A methionine midway along a helix is the landmark of this site on a bacterial DUF4258 domain-containing protein. Hydrophobic side chains run past it toward a group of phenylalanines and a neighboring strand, and the starting nanobody lay across both helix and strand.

Target sequence: MPHFFEEMANDNLAFSDIEMAIANGRIRRKFTRDPRGIRYEVVGRSTDGREIGIICRIKSTGKLLLITTYALEELR

Starting nanobody: EVQLVESGGGLVQAGGSLRLSCAASGFTSSDNPMTWYRQAPGKEREWVAAILSSGRAYYADSVKGRFTISRDNSKNTVYLQMNSLKPEDTAVYYCNVMWIDSDYYLHSYWGQGTQVTVSS

Predicted structure:
Amino acid sequence: MPHFFEEMANDNLAFSDIEMAIANGRIRRKFTRDPRGIRYEVVGRSTDGREIGIICRIKSTGKLLLITTYALEELR
Amino acid sequence: EVQLVESGGGLVQAGGSLRLSCAASGFTSSDNPMTWYRQAPGKEREWVAAILSSGRAYYADSVKGRFTISRDNSKNTVYLQMNSLKPEDTAVYYCNVMWIDSDYYLHSYWGQGTQVTVSS
């Protein structure tokens, strides 16, 4: 779990950016071949307008676990 | 127990205004981003506006300049002031709160929604 925090720092993202992107975003990809369960990529816009991705997993309890995040760059 | 209750919906003519309320209980609304969504018949739910704990507000392009989100911390309530309403704004409007806990789990709660109908 320290990994998610490190990935936020790498792209200068706060928790509010993650929450905002989840709120306004959509599921872009679903990864079904992971032995630890299905993962989803949510894409949305942060508070500064950057598009960001969030990888998450739905646990058996129904809770959404956040795994990693990154800024998406249109021209990189 | 976390609860969100929307109110203030109704029927209004195009060009009119409505103010929606989202009363929160079981948590402190000022500590968390609060969001309005809407869903029109046959369409996917769409994000409308958000207000952060800092008080900064964000809007979907389709409502910028017409809608204003605000918060009254003494009443634990978030508002959506909707001006210059258009028939395209017809939808059920939902209030949502979410937060990320220390174990990186997302918590998300929804109200029951309030209907807004804008006649042409």

All structures here were computed, and each effect on binding is a judgment drawn from a predicted interface, not a measurement. Numbering is sequential along each chain and follows no antibody scheme.

The binder's Trp47, Ala50 and Tyr58 surrounded that methionine, the target's Met20, while its Tyr37 hydrogen-bonded to the backbone of the target's Ala23. CDR3 reached across to pair with the strand bearing the target's Leu64 and Leu66. Each variant was built on the best design so far, the reference. All substitutions below are in the binder, and their contact partners are target residues.

The first variant changed Tyr104 to Asp in CDR3. The tyrosine had rested against Phe4 and Phe15, with a main-chain hydrogen bond to Leu66. The predicted effect was strongly unfavorable. No reliable pose emerged, probably because a short carboxylate covers little of the phenylalanines and is costly to strip of water.

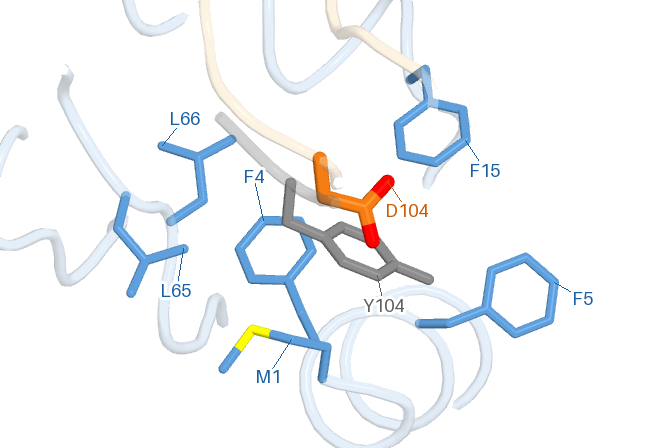
Tyr104 to Asp, overlaid on the reference pose near Phe4, Phe5 and Phe15, with the old side chain gray, the new one orange and target residues blue. These views use one predicted model apiece and draw its polar contacts as dashes; the text follows the consensus of the predictions, so the two can differ.

Next came Pro33 to Leu, Met98 to Arg and Tyr104 to Trp together. The proline, in CDR1, had touched Glu19, the CDR3 methionine Ile22 and Ala23, and the tyrosine Phe4 and Phe15. This binder was predicted to bind much more strongly and became the reference. Leu33 added Met20, Arg98 kept the methionine's partners, and Trp104 extended to Pro2, Phe5 and Met8. Broader hydrophobic coverage is a plausible cause, though no single substitution can take the credit.

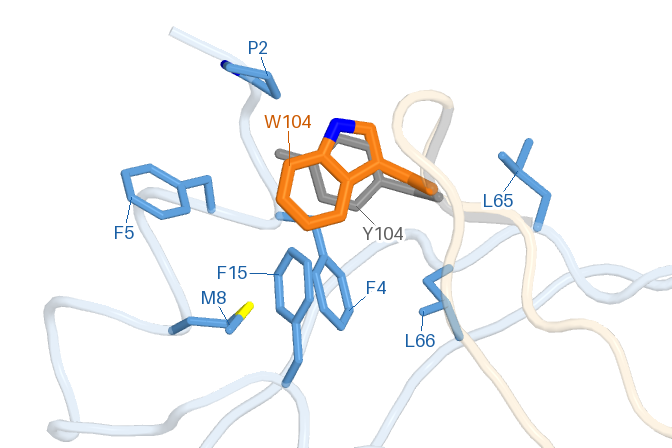
Tyr104 to Trp among Pro2, Phe4, Phe5, Met8 and Phe15.

Leu106 to Arg altered a CDR3 residue that lay against Ile22, Leu64 and Leu66 and made a main-chain hydrogen bond with Leu64. According to the model, this likely diminished binding severely. The complex had no dependable arrangement, as might follow from pushing a long, charged group among aliphatic side chains.

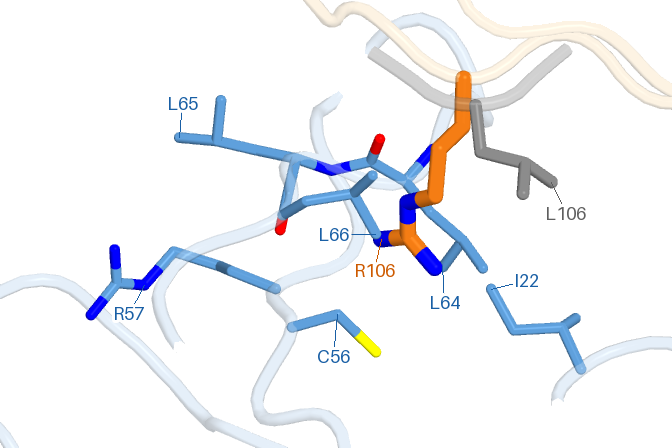
Leu106 to Arg, overlaid on the reference pose near Ile22, Leu64 and Leu66.

Next door, Tyr105 to His replaced a ring lying against Lys59, Lys63 and Leu65. The computed effect was very unfavorable, and the binder could not be placed with confidence. A tyrosine can cover both a leucine and the hydrocarbon stems of lysines, which the smaller, more polar imidazole presumably did less well.

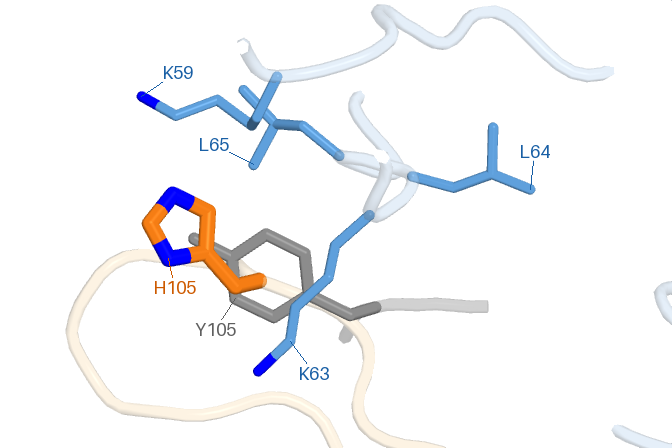
Tyr105 to His beside Lys59, Lys63 and Leu65.

Another variant combined Leu33 to Tyr, Leu52 to Lys and Trp104 to Leu. Leu33 had contacted Glu19 and Met20, Leu52 in CDR2 had touched Ser16, and Trp104 had covered the phenylalanine patch. Predicted binding was far weaker than for the reference, with no trustworthy pose. Crowding at 33, the new charge at 52 or a poor fit at 104 could each have contributed.

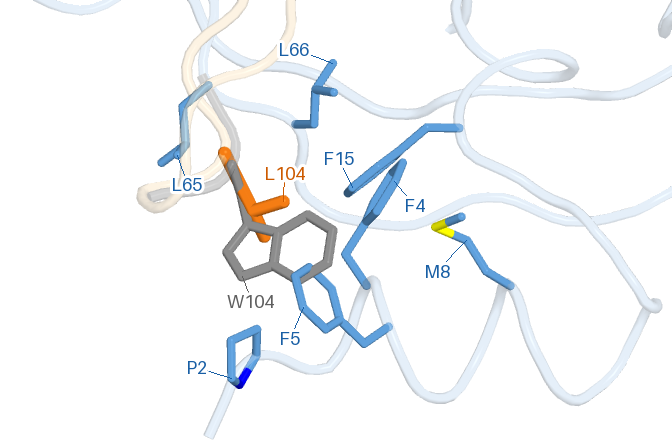
Trp104 to Leu near Phe4, Phe5, Met8 and Phe15.

Ala57 to Pro, Arg98 to Leu and Trp104 to His were then tried together. Ala57 in CDR2 had no consistent partner, Arg98 lay on Ile22 and Ala23, and Trp104 spanned Pro2, Met8 and the phenylalanines. The model suggested little effect on binding, so the reference stayed. Leu98 added Glu19, while His104 gave up Met8 and Phe15 but kept its bond to Leu66. Elsewhere the binder's Leu52 and Tyr58 gained packing and a hydrogen bond, respectively, at Thr47, but its Trp47 left Met20 and its Asp31 approached the like-charged Glu19. Gains and losses may have canceled.

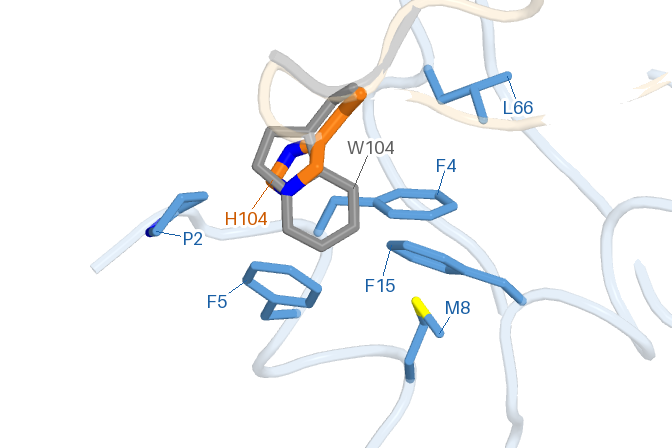
Trp104 to His near Pro2, Phe4, Phe5, Met8 and Phe15.

Thr35 to Ala shortened a CDR1 side chain that only grazed Ala23. The prediction was unfavorable. Alanine made no persistent contact, but so marginal a loss hardly explains the result; threonine may also have supported the binder residues around it.

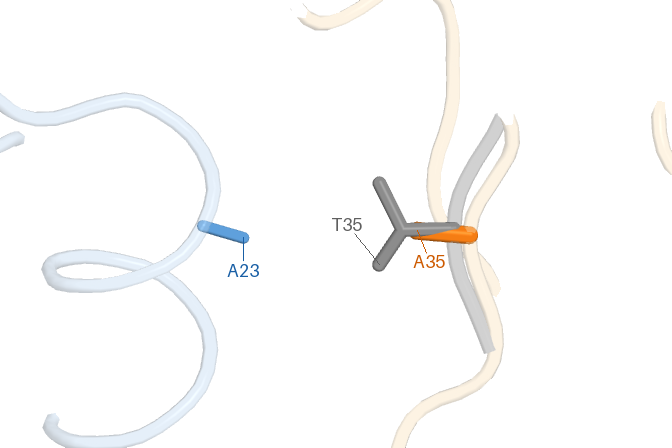
Thr35 to Ala opposite Ala23.

The following variant carried Leu33 to Phe, Ile100 to Asn and Tyr105 to Asp. Leu33 had sat on Glu19 and Met20, Ile100 in CDR3 among Phe15, Ile18, Glu19 and Leu66, and Tyr105 against the two lysines and Leu65. It was expected to bind far more weakly, and no convincing complex formed. Making two packing residues small and polar probably outweighed any attraction between aspartate and the lysines, although the substitutions cannot be separated.

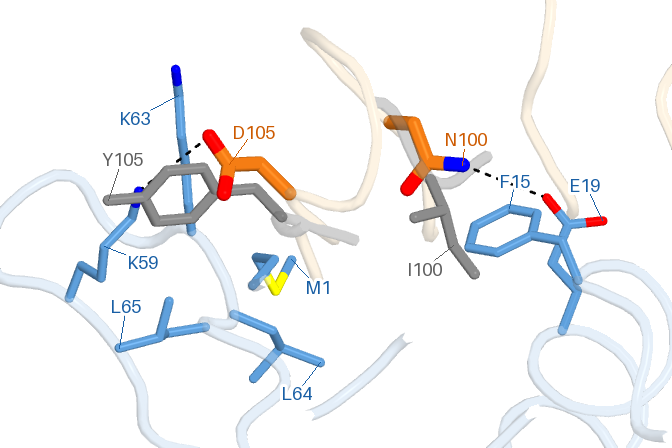
Ile100 to Asn and Tyr105 to Asp, with Phe15, Glu19, Lys59, Lys63 and Leu65.

Leu106 to Tyr returned to the position facing Ile22, Leu64 and Leu66. By the model's account, it likely reduced binding sharply, leaving the pose uncertain. With an uncharged ring faring like arginine, the space seemed to demand leucine's size and shape as well as its hydrophobicity.

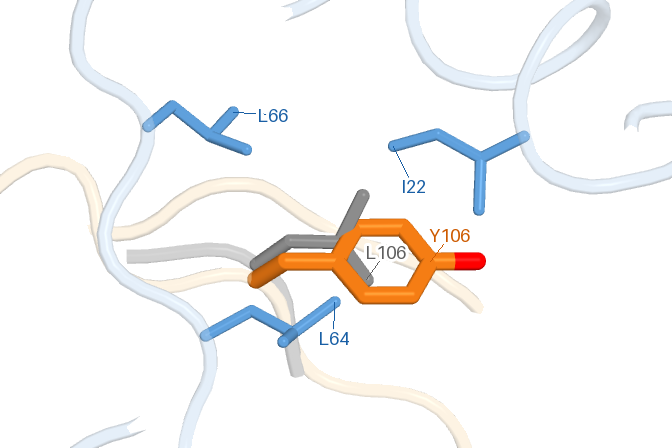
Leu106 to Tyr beside Ile22, Leu64 and Leu66.

Ala50 to Val enlarged a CDR2 residue in direct contact with Met20. The computed effect was strongly unfavorable. Valine did not hold that contact, and the binder's Trp47 also lost Met20 while its Ile100 lost Phe15. The extra methyl groups probably kept the helix from seating closely.

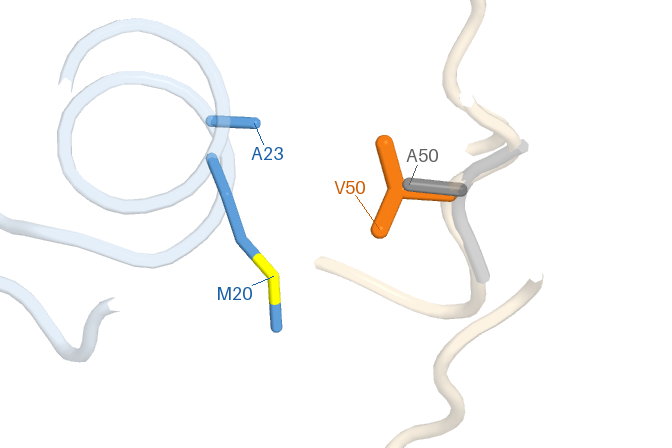
Ala50 to Val near Met20 and Ala23.

Thr35 to Tyr put a ring where the threonine had just brushed Ala23. This variant was predicted to bind much more weakly than the reference. It had no reliable pose, suggesting too little room beneath the helix for an aromatic group.

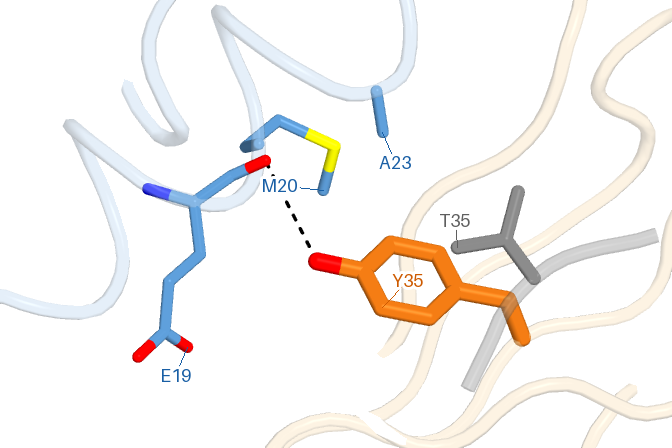
Thr35 to Tyr near Glu19, Met20 and Ala23.

Leu106 to Pro changed both the side chain touching Ile22, Leu64 and Leu66 and the backbone paired with Leu64. The model indicated that binding was likely much diminished, and offered no secure placement. Proline lacks an amide hydrogen and restricts the main chain, so it may have disrupted strand pairing as well as leaving the hydrophobic space underfilled.

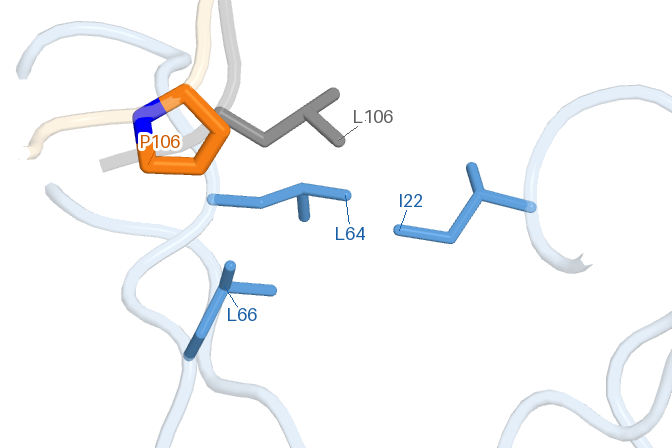
Leu106 to Pro, overlaid on the reference pose beside Ile22, Leu64 and Leu66.

Thr35 to Met offered a flexible side chain in place of the light contact with Ala23. The prediction was markedly unfavorable, again without a credible pose. Since alanine, tyrosine and methionine all fell short, this position appeared to suit something close to threonine in size and character.

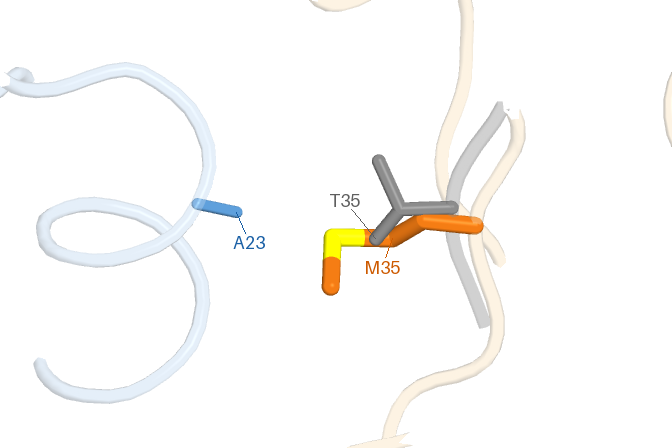
Thr35 to Met opposite Ala23.

Leu33 to Ile moved the branch point of the side chain resting on Glu19 and Met20. Predicted binding was about as strong as for the reference, which was retained. Isoleucine kept both partners and the binder's Trp104 picked up Met1, while its Tyr37 and Trp47 lost packing against Ala23 and its Ala50 against Met20. Either aliphatic isomer seemed adequate.

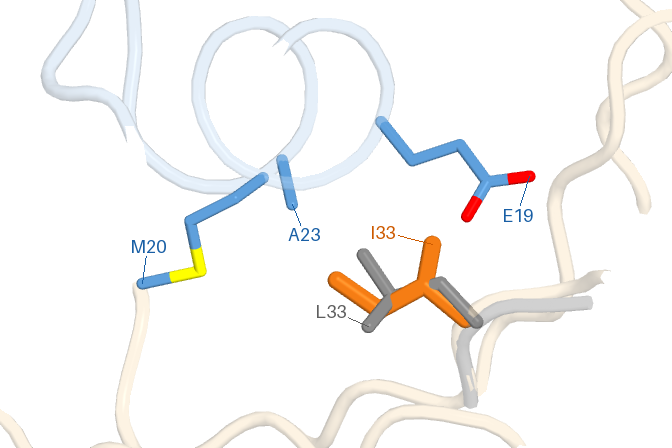
Leu33 to Ile beside Glu19, Met20 and Ala23.

Asp103 to Glu lengthened a CDR3 residue with only a glancing contact to Leu65. The model suggested no real change in binding, and the substitution was not kept. Glutamate stayed equally peripheral, so the same charge on a longer stem probably made little difference.

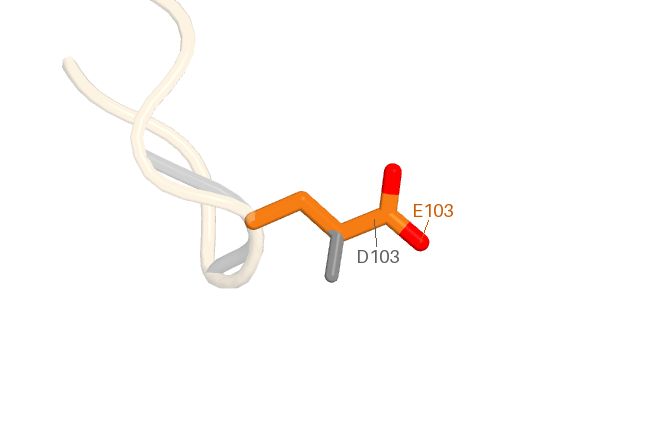
Asp103 to Glu, with no target residue close enough to be drawn.

His107 to Ser removed a CDR3 ring that leaned on Lys63. The predicted effect was favorable, and this variant became the reference. Serine scarcely reached the lysine, so added contact was not the reason. A small polar residue may have eased crowding at the end of the paired strand.

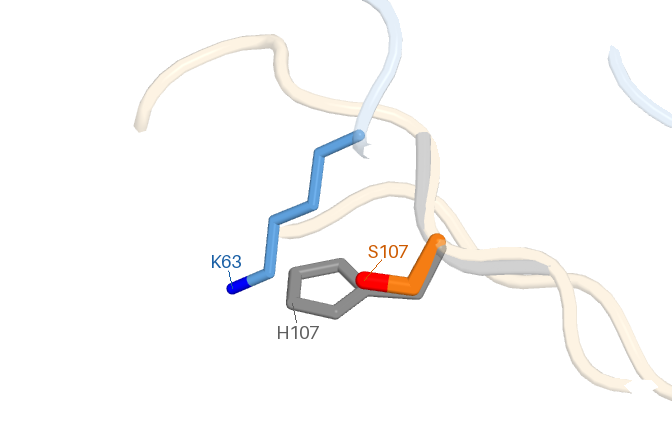
His107 to Ser beside Lys63.

On that background came Ala57 to Pro, Trp104 to Tyr and Ser107 to His. Ala57 had no regular partner, Trp104 now covered Pro2, Phe4, Phe5 and Phe15, and Ser107 skimmed Lys63. This binder was predicted to bind about as strongly as the reference and was not carried forward. Tyr104 kept the tryptophan's partners and His107 regained Lys63, while the binder's Tyr58 gained a hydrogen bond to the Thr47 backbone and its Leu52 left Ser16. The other substitutions may have offset any cost of restoring histidine.

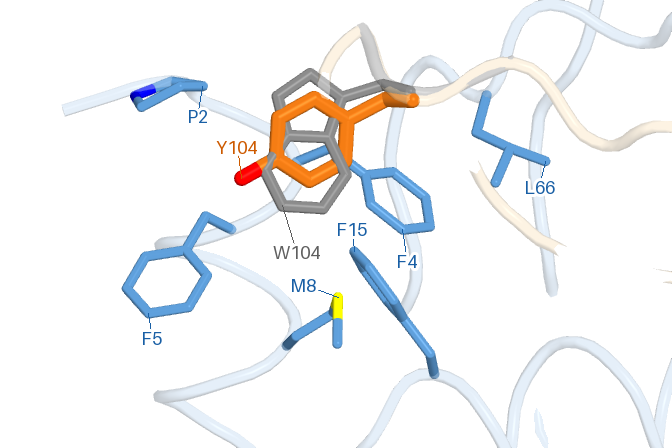
Trp104 to Tyr among Pro2, Phe4, Phe5, Met8 and Phe15.

Trp104 to Met exchanged the indole on Pro2, Phe4, Phe5 and Phe15 for an unbranched chain. From the model, this likely enhanced binding, and it was adopted. Methionine kept those partners and the main-chain bond to Leu66, so the contacts alone do not explain the gain. Its flexible thioether may have settled more comfortably among the rings.

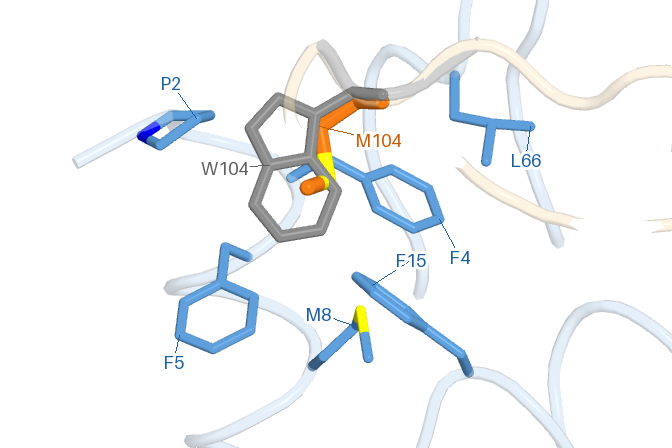
Trp104 to Met among Pro2, Phe4, Phe5, Met8 and Phe15.

That variant was the best overall, differing from the start by Pro33 to Leu, Met98 to Arg, Tyr104 to Met and His107 to Ser. Its interface was modelled with confidence, and its predicted binding was far stronger than the starting nanobody's.

Final sequence: EVQLVESGGGLVQAGGSLRLSCAASGFTSSDNLMTWYRQAPGKEREWVAAILSSGRAYYADSVKGRFTISRDNSKNTVYLQMNSLKPEDTAVYYCNVRWIDSDMYLSSYWGQGTQVTVSS

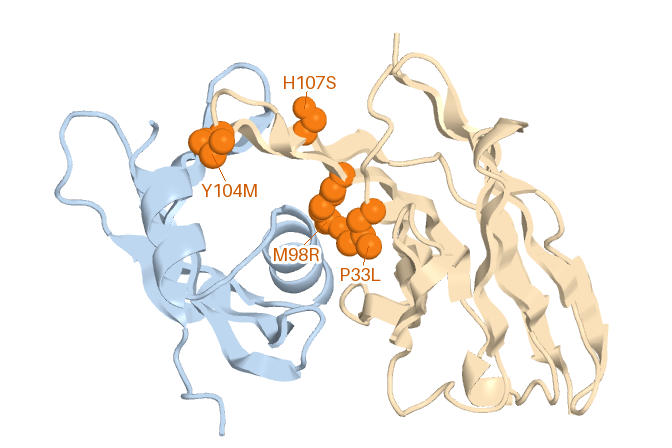
The final complex, with the target pale blue, the binder pale orange and side chains that differ from the start as orange spheres.

For this target, the predictions favor a CDR3 that pairs its backbone with Leu64 and Leu66 and presents well-fitted hydrophobic side chains. Binder position 104 did best with methionine against the phenylalanines, and accommodated aromatic rings. Position 105 favored tyrosine over the lysines and Leu65, and 106 favored leucine. Ile100 is worth keeping, though it was never changed alone. Along the helix, the predictions favor leucine or isoleucine at 33, threonine at 35 and alanine at 50, with Tyr37, Trp47 and Tyr58 left in place. Serine was preferred at 107, while 57, 98 and 103 appeared more permissive. They argue against extra bulk at 35 or 50, trimming Thr35, aspartate at 104, histidine at 105, and a charge, a ring or a proline at 106.